# Fitting an antibody to a charged face of arsenate reductase

How does an antibody grip a surface crowded with arginine and lysine? These side chains offer positive charges to pair with, but they are long, flexible and comfortable in water, and glutamates sit among them. That is the problem posed by this site on arsenate reductase (glutaredoxin) from Bacteroidota.

The target: MITIYHNNRCSKSRSGLEIVENSGKPFEVKKYLEDVPSEEELKNIISLLKIEPIELVRKNEVIWKENYKGKVLSDAEIISAMIQNPKLIERPIVVNGNQAIIGRPQEKILEIL

The starting antibody Fv: VH: QVQLVQSGAEVKKPGASVKVSCKASGYTATSRDNHWVRQAPGQGLEYMGWIWSLNGDTNYAQKFQGRVTMTRDTSISTVYMEVRRLRSDDTAVYYCATGPIIGHVWGQGTLVTVSS VL: DIVMTQSPSSLSASVGDRVTITCRASQNIRDDLHWYQHEPGKAPKLLIYAASYLHGGVTSRFSGSGSGTDFTLTISTLQPEDFATYYCLQDESEPPTFGGGTKVDIK

Structure prediction before any mutation:
Amino acid sequence: MITIYHNNRCSKSRSGLEIVENSGKPFEVKKYLEDVPSEEELKNIISLLKIEPIELVRKNEVIWKENYKGKVLSDAEIISAMIQNPKLIERPIVVNGNQAIIGRPQEKILEIL
Amino acid sequence: QVQLVQSGAEVKKPGASVKVSCKASGYTATSRDNHWVRQAPGQGLEYMGWIWSLNGDTNYAQKFQGRVTMTRDTSISTVYMEVRRLRSDDTAVYYCATGPIIGHVWGQGTLVTVSS
Amino acid sequence: DIVMTQSPSSLSASVGDRVTITCRASQNIRDDLHWYQHEPGKAPKLLIYAASYLHGGVTSRFSGSGSGTDFTLTISTLQPEDFATYYCLQDESEPPTFGGGTKVDIK
């Protein structure tokens, strides 16, 4: 089962959704700004992406610059920041079974389909 | 192969409106993400905005907010871009483009000339 | 809006020269930077996407590098058909914005 974490205001997220749709495989869309991932779900995503939590953060967001930039934060604090402020979560994220990828550039999604 | 075909050149007077069409054709469905870019004579490329053709969502660059409207007719795989209250500095070649990357495919361009 | 500053605004070079064009963003855009070639009378053409990925069908004479705020397009061996204006575009932040362009004239 393929899941795409999607923001329709983002061009790369829209392009990623199109790639997933065109695969012809069953998938679900998670609008993570409205239906925020649980802590457990986000930890699993980060683990599948094989990245550090800080690498999933959109650091150009005003919320990040004003409240978190320059602080020494634990992984748990970074994850909590993204859960409390889901705009901080990088997108699109595509999960397929035990594989995940950030669709940037969006063609990378093809690697896990 | 996927192609974007735009409507033909237009000559308009100041104060009028122009509506340029961009029709997708080819073997596969085109991207739902359609972008508009223009180039005035002697100027660089200028980004105007996008339309998501599936649901009609739009976003316009600030300069064009209030004068530009993008719409679509999904039954004929066509998007439209309209500029109202034309001024002489709206004379430009107008391009549609689609993805998955902005400008993966381009329309051939539509010259709009605004003159008295 | 993110301001993209290209330099030089124009240049002249000979066939066979190595040409370097730069683009600077007013803030960090990561690698969300694309390069286009625009020849008079034709639609723009995508050359490089995501700073360094060569678009399919584009000659390997073109390459891109950089991340963050500073980006470079390189033409390794200039050919007569490379006479054009080159543009960078960022799509990290809405709205996408173009640089001012670099016109390449071939001597």

H: and L: mark the antibody's heavy and light chains, each numbered sequentially, and residues without a prefix belong to the target. All structures and binding outcomes here are computed predictions, not measurements. Each step edits the current lead and is compared with it.

## L:Y49F

Does this framework tyrosine need its hydroxyl? Removing it is predicted to be very harmful. L:Tyr49 rests against Glu107, whereas the phenylalanine variant cannot be placed reliably on the target. The hydroxyl may suit that polar neighbor, but this is an inference.

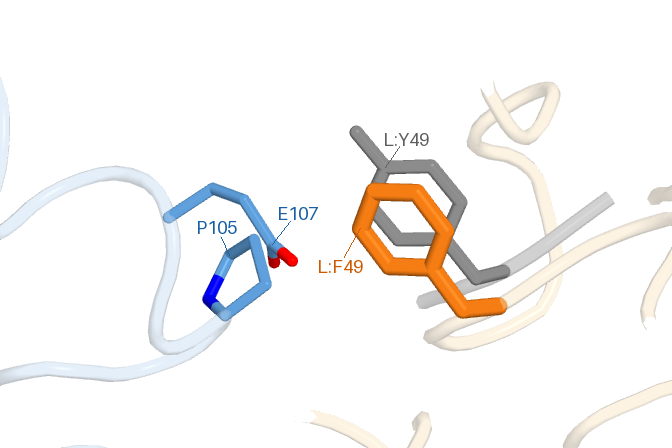
L:Y49F near Pro105 and Glu107, with the old side chain in gray, the new one in orange and target residues in blue. These views use one predicted model apiece and draw its polar contacts as dashes; the text follows the consensus of the predictions, so the two can differ.

## H:D57N + L:Y49W

What about a neutral amide in CDR-H2 and a larger ring at L:49? The pair is predicted to be severely damaging. The lead's H:Asp57 hydrogen bond to Asn8 and L:Tyr49 contact with Glu107 give way to an uncertain binding arrangement. Either edit could be responsible.

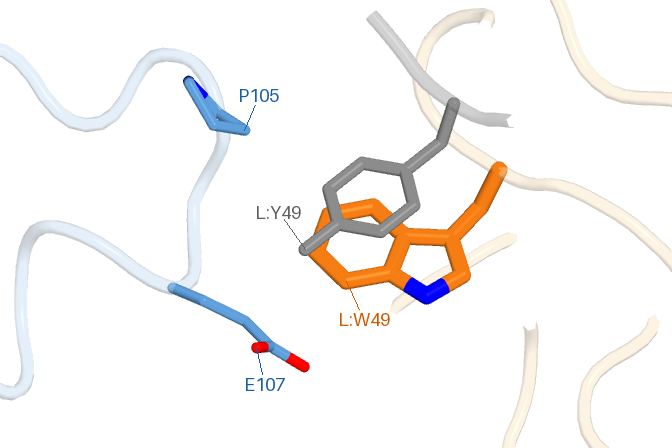
L:Y49W near Pro105 and Glu107.

## L:D32E + L:Y49S

Can a longer CDR-L1 acid combine with a small residue at L:49? This design underperforms in silico. L:Glu32 keeps the salt bridges to Lys12 and Arg104, but L:Ser49 has no lasting target contact, and L:Tyr53 leaves Pro105. Lost packing is a plausible cause, though the edits are not separated.

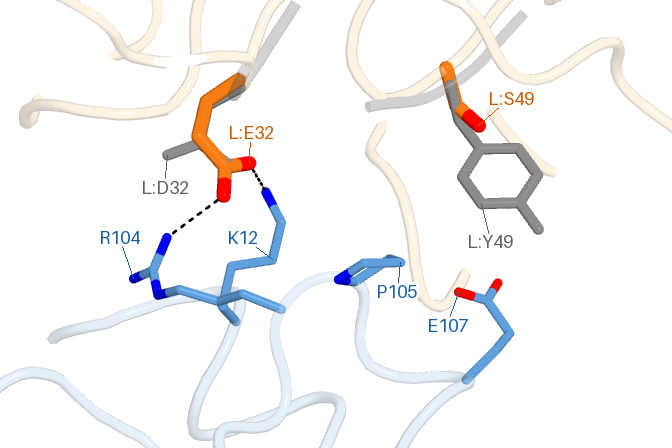
L:D32E + L:Y49S with Lys12, Arg104, Pro105 and Glu107.

## H:N55D + L:S93Y

What do an added CDR-H2 acid and a CDR-L3 ring bring? Together they are predicted to be helpful, and both enter the current lead. H:Asp55 gives up the asparagine's faint contact with Asn8, while L:Tyr93, replacing a serine with no steady partner, only grazes Asn60.

The gain may arise elsewhere. H:Asp57 and the H:Thr58 backbone engage Arg9, and L:Glu92 pairs with Arg58, although backbone hydrogen bonds to Gln106 and Asn60 disappear.

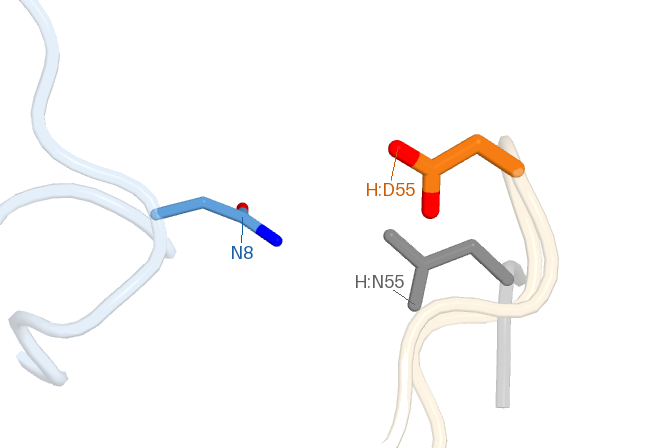
H:N55D near Asn8.

## L:R30Y + L:E94L

What happens when two light-chain charges go? The change is predicted to be harmless but brings no gain. In CDR-L1, L:Tyr30 hydrogen bonds to Asn60, shedding the arginine's bridge to Glu90 and its uneasy proximity to Arg58, Arg91 and Arg104. In CDR-L3, L:Leu94 trades a bridge to Arg14 for packing on Arg9. Gains and losses may cancel.

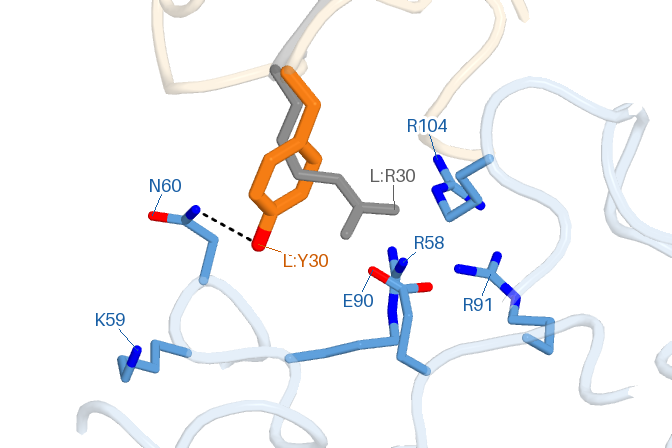
L:R30Y with Arg58, Asn60, Glu90, Arg91 and Arg104.

## H:W52Y

Does a smaller aromatic suit CDR-H2? Here it is computed to be unfavorable. H:Trp52 lies against Arg14 and Leu17, while tyrosine keeps Arg14 and exchanges Leu17 for Asn8. H:Asp57 also loses its hydrogen bond to Asn8. Giving up the hydrophobic contact may outweigh new hydrogen bonds elsewhere.

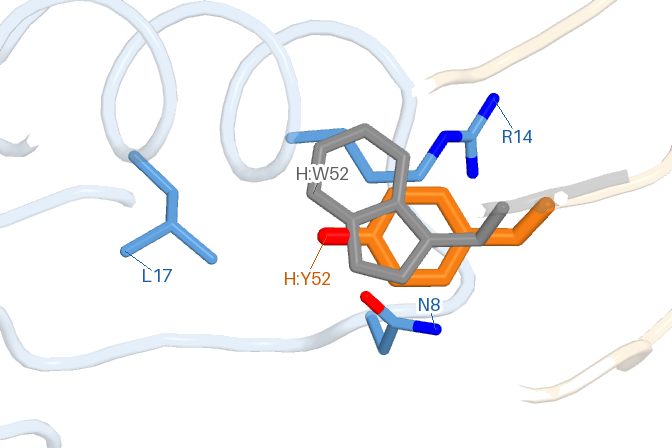
H:W52Y with Asn8, Arg14 and Leu17.

## L:D91E

Is there room to lengthen this CDR-L3 acid? The edit is predicted to be tolerated, leaving the lead unchanged. L:Glu91 keeps the side-chain contacts with Ser11 and reaches Lys12 with a salt bridge, but loses the backbone hydrogen bond to Ser11, apparently an even trade.

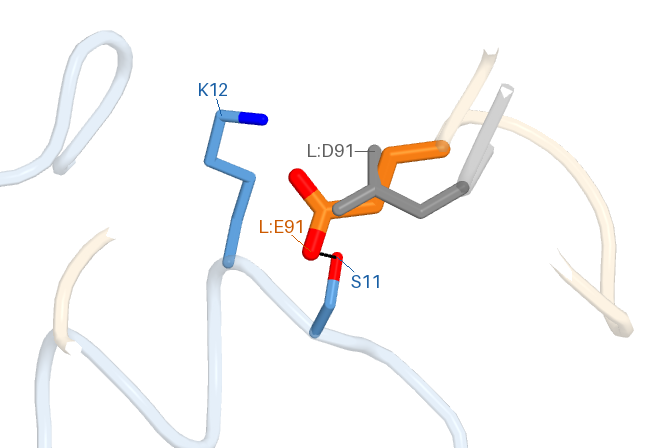
L:D91E with Ser11 and Lys12.

## H:I101R

How does a positive charge fare in CDR-H3? It is computed to be neutral. H:Ile101 only skims Ser15, Gln106 and Glu107, whereas arginine forms a salt bridge with Glu107. The cost of taking both charges out of water may offset their attraction.

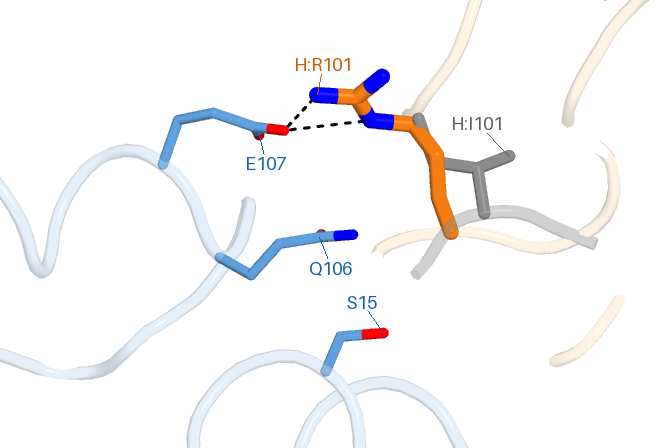
H:I101R with Ser15, Gln106 and Glu107.

## H:W50T

What if this bulky CDR-H2 ring becomes a small threonine? The edit is predicted to stabilize the complex greatly, and it is carried forward. H:Trp50 lies against Arg14, while threonine makes no steady target contact.

The antibody shifts, however. H:Leu54 settles onto Leu17 and Val29, and H:Trp52 leaves Leu17 and gains Arg9. The hydrogen bonds from H:Asp57 to Asn8 and H:Thr58 to Arg9 are lost. The large ring may have been obstructing a better overall fit.

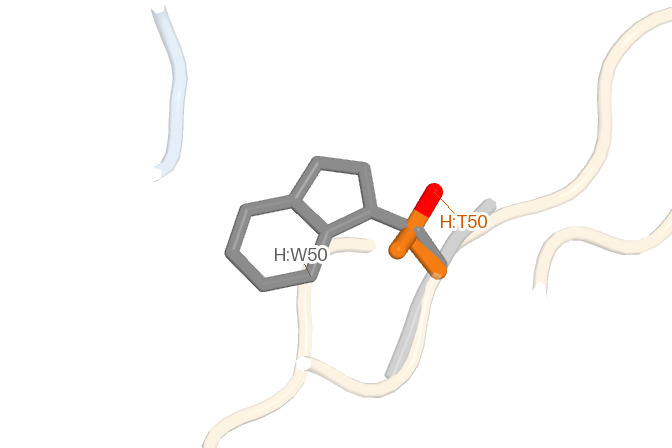
H:W50T, with the old binder laid onto the new pose and no target residue close enough to draw.

## L:H55Y

Does swapping rings in CDR-L2 matter? The swap is predicted to be harmless and is not kept. Neither histidine nor tyrosine holds a contact with the target, consistent with the unchanged result.

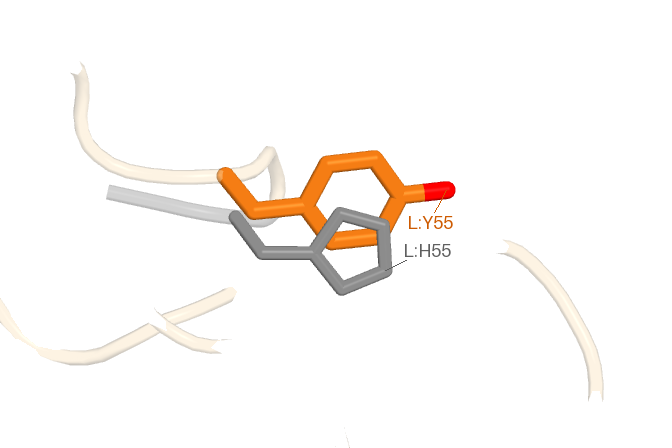
L:H55Y, with no target residue close enough to draw.

## H:P100M + L:Y93H

How do a flexible methionine in CDR-H3 and a histidine in CDR-L3 fare? They underperform badly in silico. Like proline, H:Met100 sits against Arg14, Ser15 and Glu18, with a backbone hydrogen bond to Arg14. L:His93 still brushes Glu61 but leaves Asn60, and L:Asp31 loses its bridge to Lys12.

These modest changes hardly explain the size of the drop. Proline's rigidity may matter, but it is not tested alone.

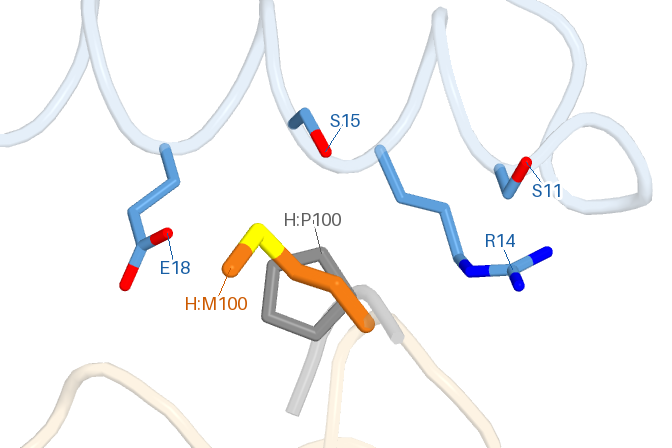
H:P100M with Ser11, Arg14, Ser15 and Glu18.

## H:L54V + H:N59D

What comes of a shorter hydrophobe and another acid in CDR-H2? The combination is predicted to destabilize the complex. H:Val54 still meets Leu17 and Val29, and H:Asp59 turns a glancing contact with Arg9 into packing and a salt bridge. The contacts do not explain the loss, though valine might fill the space less snugly.

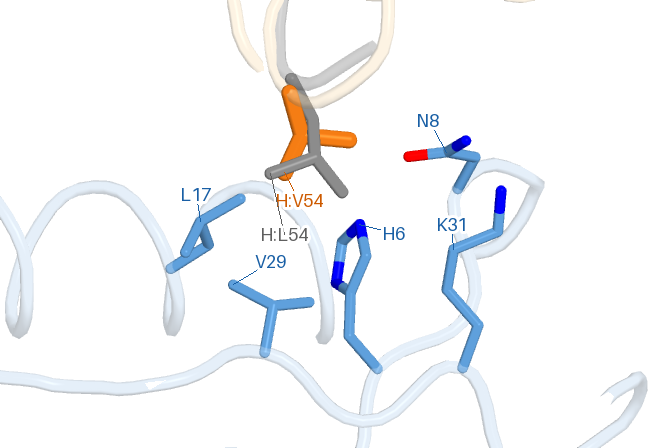
H:L54V with Leu17, Val29 and nearby His6, Asn8 and Lys31.

## L:D91Y

Can a ring stand in for this acid? It is predicted to be harmful. In the shifted pose L:Asp91 forms a salt bridge with Arg14, which tyrosine replaces with packing, and L:Glu94 loses its bridge to Arg9. Since glutamate was tolerated earlier, this position seems to prefer an acid to a bulky neutral ring.

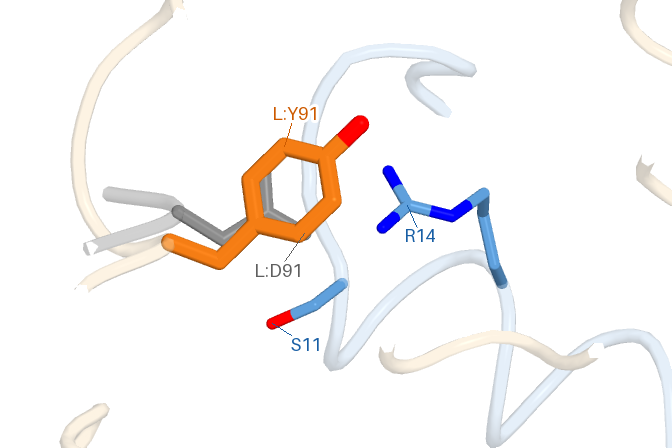
L:D91Y with Ser11 and Arg14.

## L:E94D

Does the length of this CDR-L3 acid count? Shortening it is predicted to be tolerated, without benefit. Aspartate still lies against Arg9 but drops glutamate's salt bridge, suggesting that this pairing contributes little.

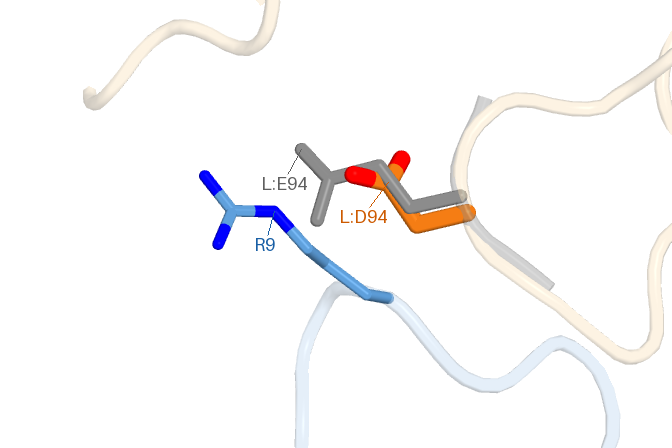
L:E94D beside Arg9.

## H:L54F + L:D32R

What follows from a larger CDR-H2 hydrophobe and a reversed CDR-L1 charge? The result is computed to be strongly unfavorable. H:Phe54 keeps Leu17 and Val29 and adds Lys31. L:Arg32 retains a hydrogen bond to Ser11 but puts a positive charge beside Lys12, the aspartate's former partner.

Bridges from L:Asp31, L:Asp91 and L:Glu94 also vanish. Repulsion is a likely contributor, though phenylalanine may share the blame.

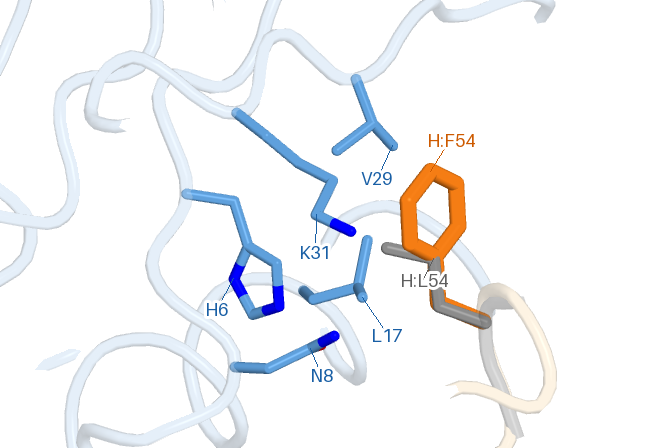
H:L54F with Leu17, Val29, Lys31 and nearby His6 and Asn8.

## H:W52Y with H:Thr50 in place

How does tyrosine fare at H:52 in the shifted pose? This time it is predicted to be advantageous, and it joins the current lead. Both rings contact Asn8, Arg9 and Arg14, while L:Asp91 exchanges its Arg14 bridge for a hydrogen bond to Ser11.

The contacts do not establish why this helps. Unlike before, though, tryptophan has no Leu17 contact to surrender, and H:Leu54 covers that residue.

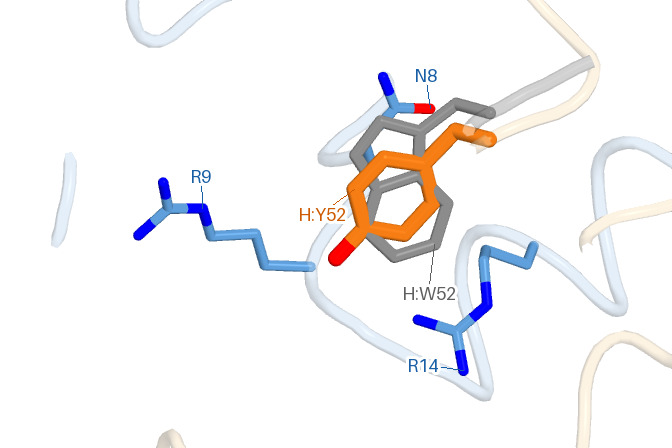
H:W52Y with Asn8, Arg9 and Arg14.

## H:A29S

Does a hydroxyl make a difference at this CDR-H1 position? It is computed to be neutral and is left out. Neither alanine nor serine engages the target steadily.

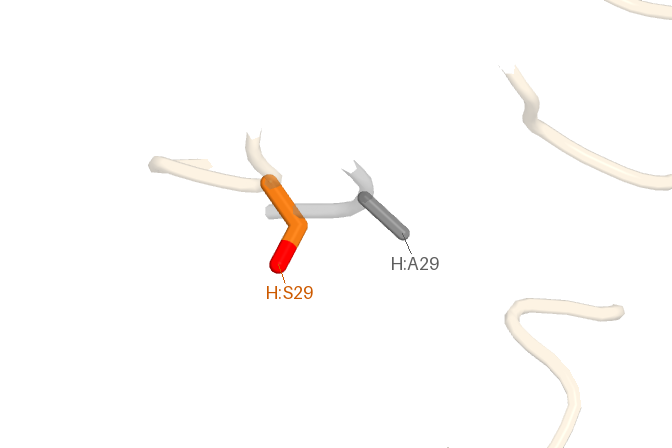
H:A29S, with no target residue close enough to draw.

## H:Y52W + L:Y93E

What if tryptophan returns alongside a new CDR-L3 acid? The pair is predicted to be damaging. H:Trp52 has the same partners as tyrosine, but undoes an edit that helped on its own. L:Glu93 replaces light contact with Asn60 and Glu61 with a negative charge near Glu61, which may add to the penalty.

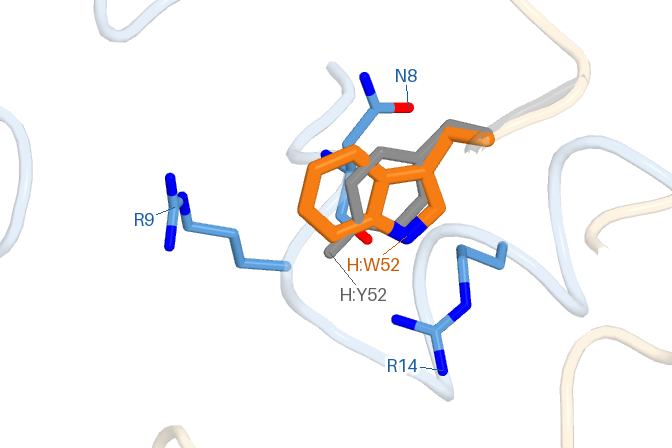
H:Y52W with Asn8, Arg9 and Arg14.

## The resulting design

The best design carries H:W50T + H:W52Y + H:N55D + L:S93Y. It far outperforms the start in silico, with a confidently modelled interface.

Its sequence: VH: QVQLVQSGAEVKKPGASVKVSCKASGYTATSRDNHWVRQAPGQGLEYMGTIYSLDGDTNYAQKFQGRVTMTRDTSISTVYMEVRRLRSDDTAVYYCATGPIIGHVWGQGTLVTVSS VL: DIVMTQSPSSLSASVGDRVTITCRASQNIRDDLHWYQHEPGKAPKLLIYAASYLHGGVTSRFSGSGSGTDFTLTISTLQPEDFATYYCLQDEYEPPTFGGGTKVDIK

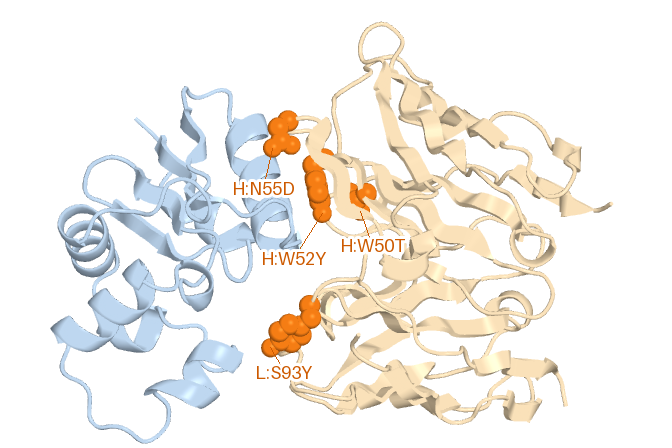
The final complex, with the target in pale blue, the binder in pale orange and side chains that differ from the start as orange spheres.

## What this target wants

The predictions favor a compact heavy-chain patch. Small threonine at H:50 gives the largest gain, and with it in place, tyrosine suits H:52 against Asn8, Arg9 and Arg14. H:Leu54 covers Leu17 and Val29, and H:Pro100 lies along Arg14, Ser15 and Glu18. Both are worth keeping, although their replacements were tested only in pairs.

Around this patch, the modelled interface matches charges locally. H:Asp33 pairs with Arg14, H:Asp55 with Lys31, L:Asp31 with Lys12, L:Asp32 with Lys12 and Arg104, and L:Glu92 with Arg58. Positive H:Arg32 meets Glu18. The predictions also favor an acid at L:91 and, at least in the starting pose, tyrosine at L:49.

They argue against tryptophan at H:50 and tyrosine at L:91 and, more tentatively, against a positive charge beside Lys12 or an acid beside Glu61. An extra salt bridge is no guarantee of better predicted binding, and an edit deserves another look once the pose has moved.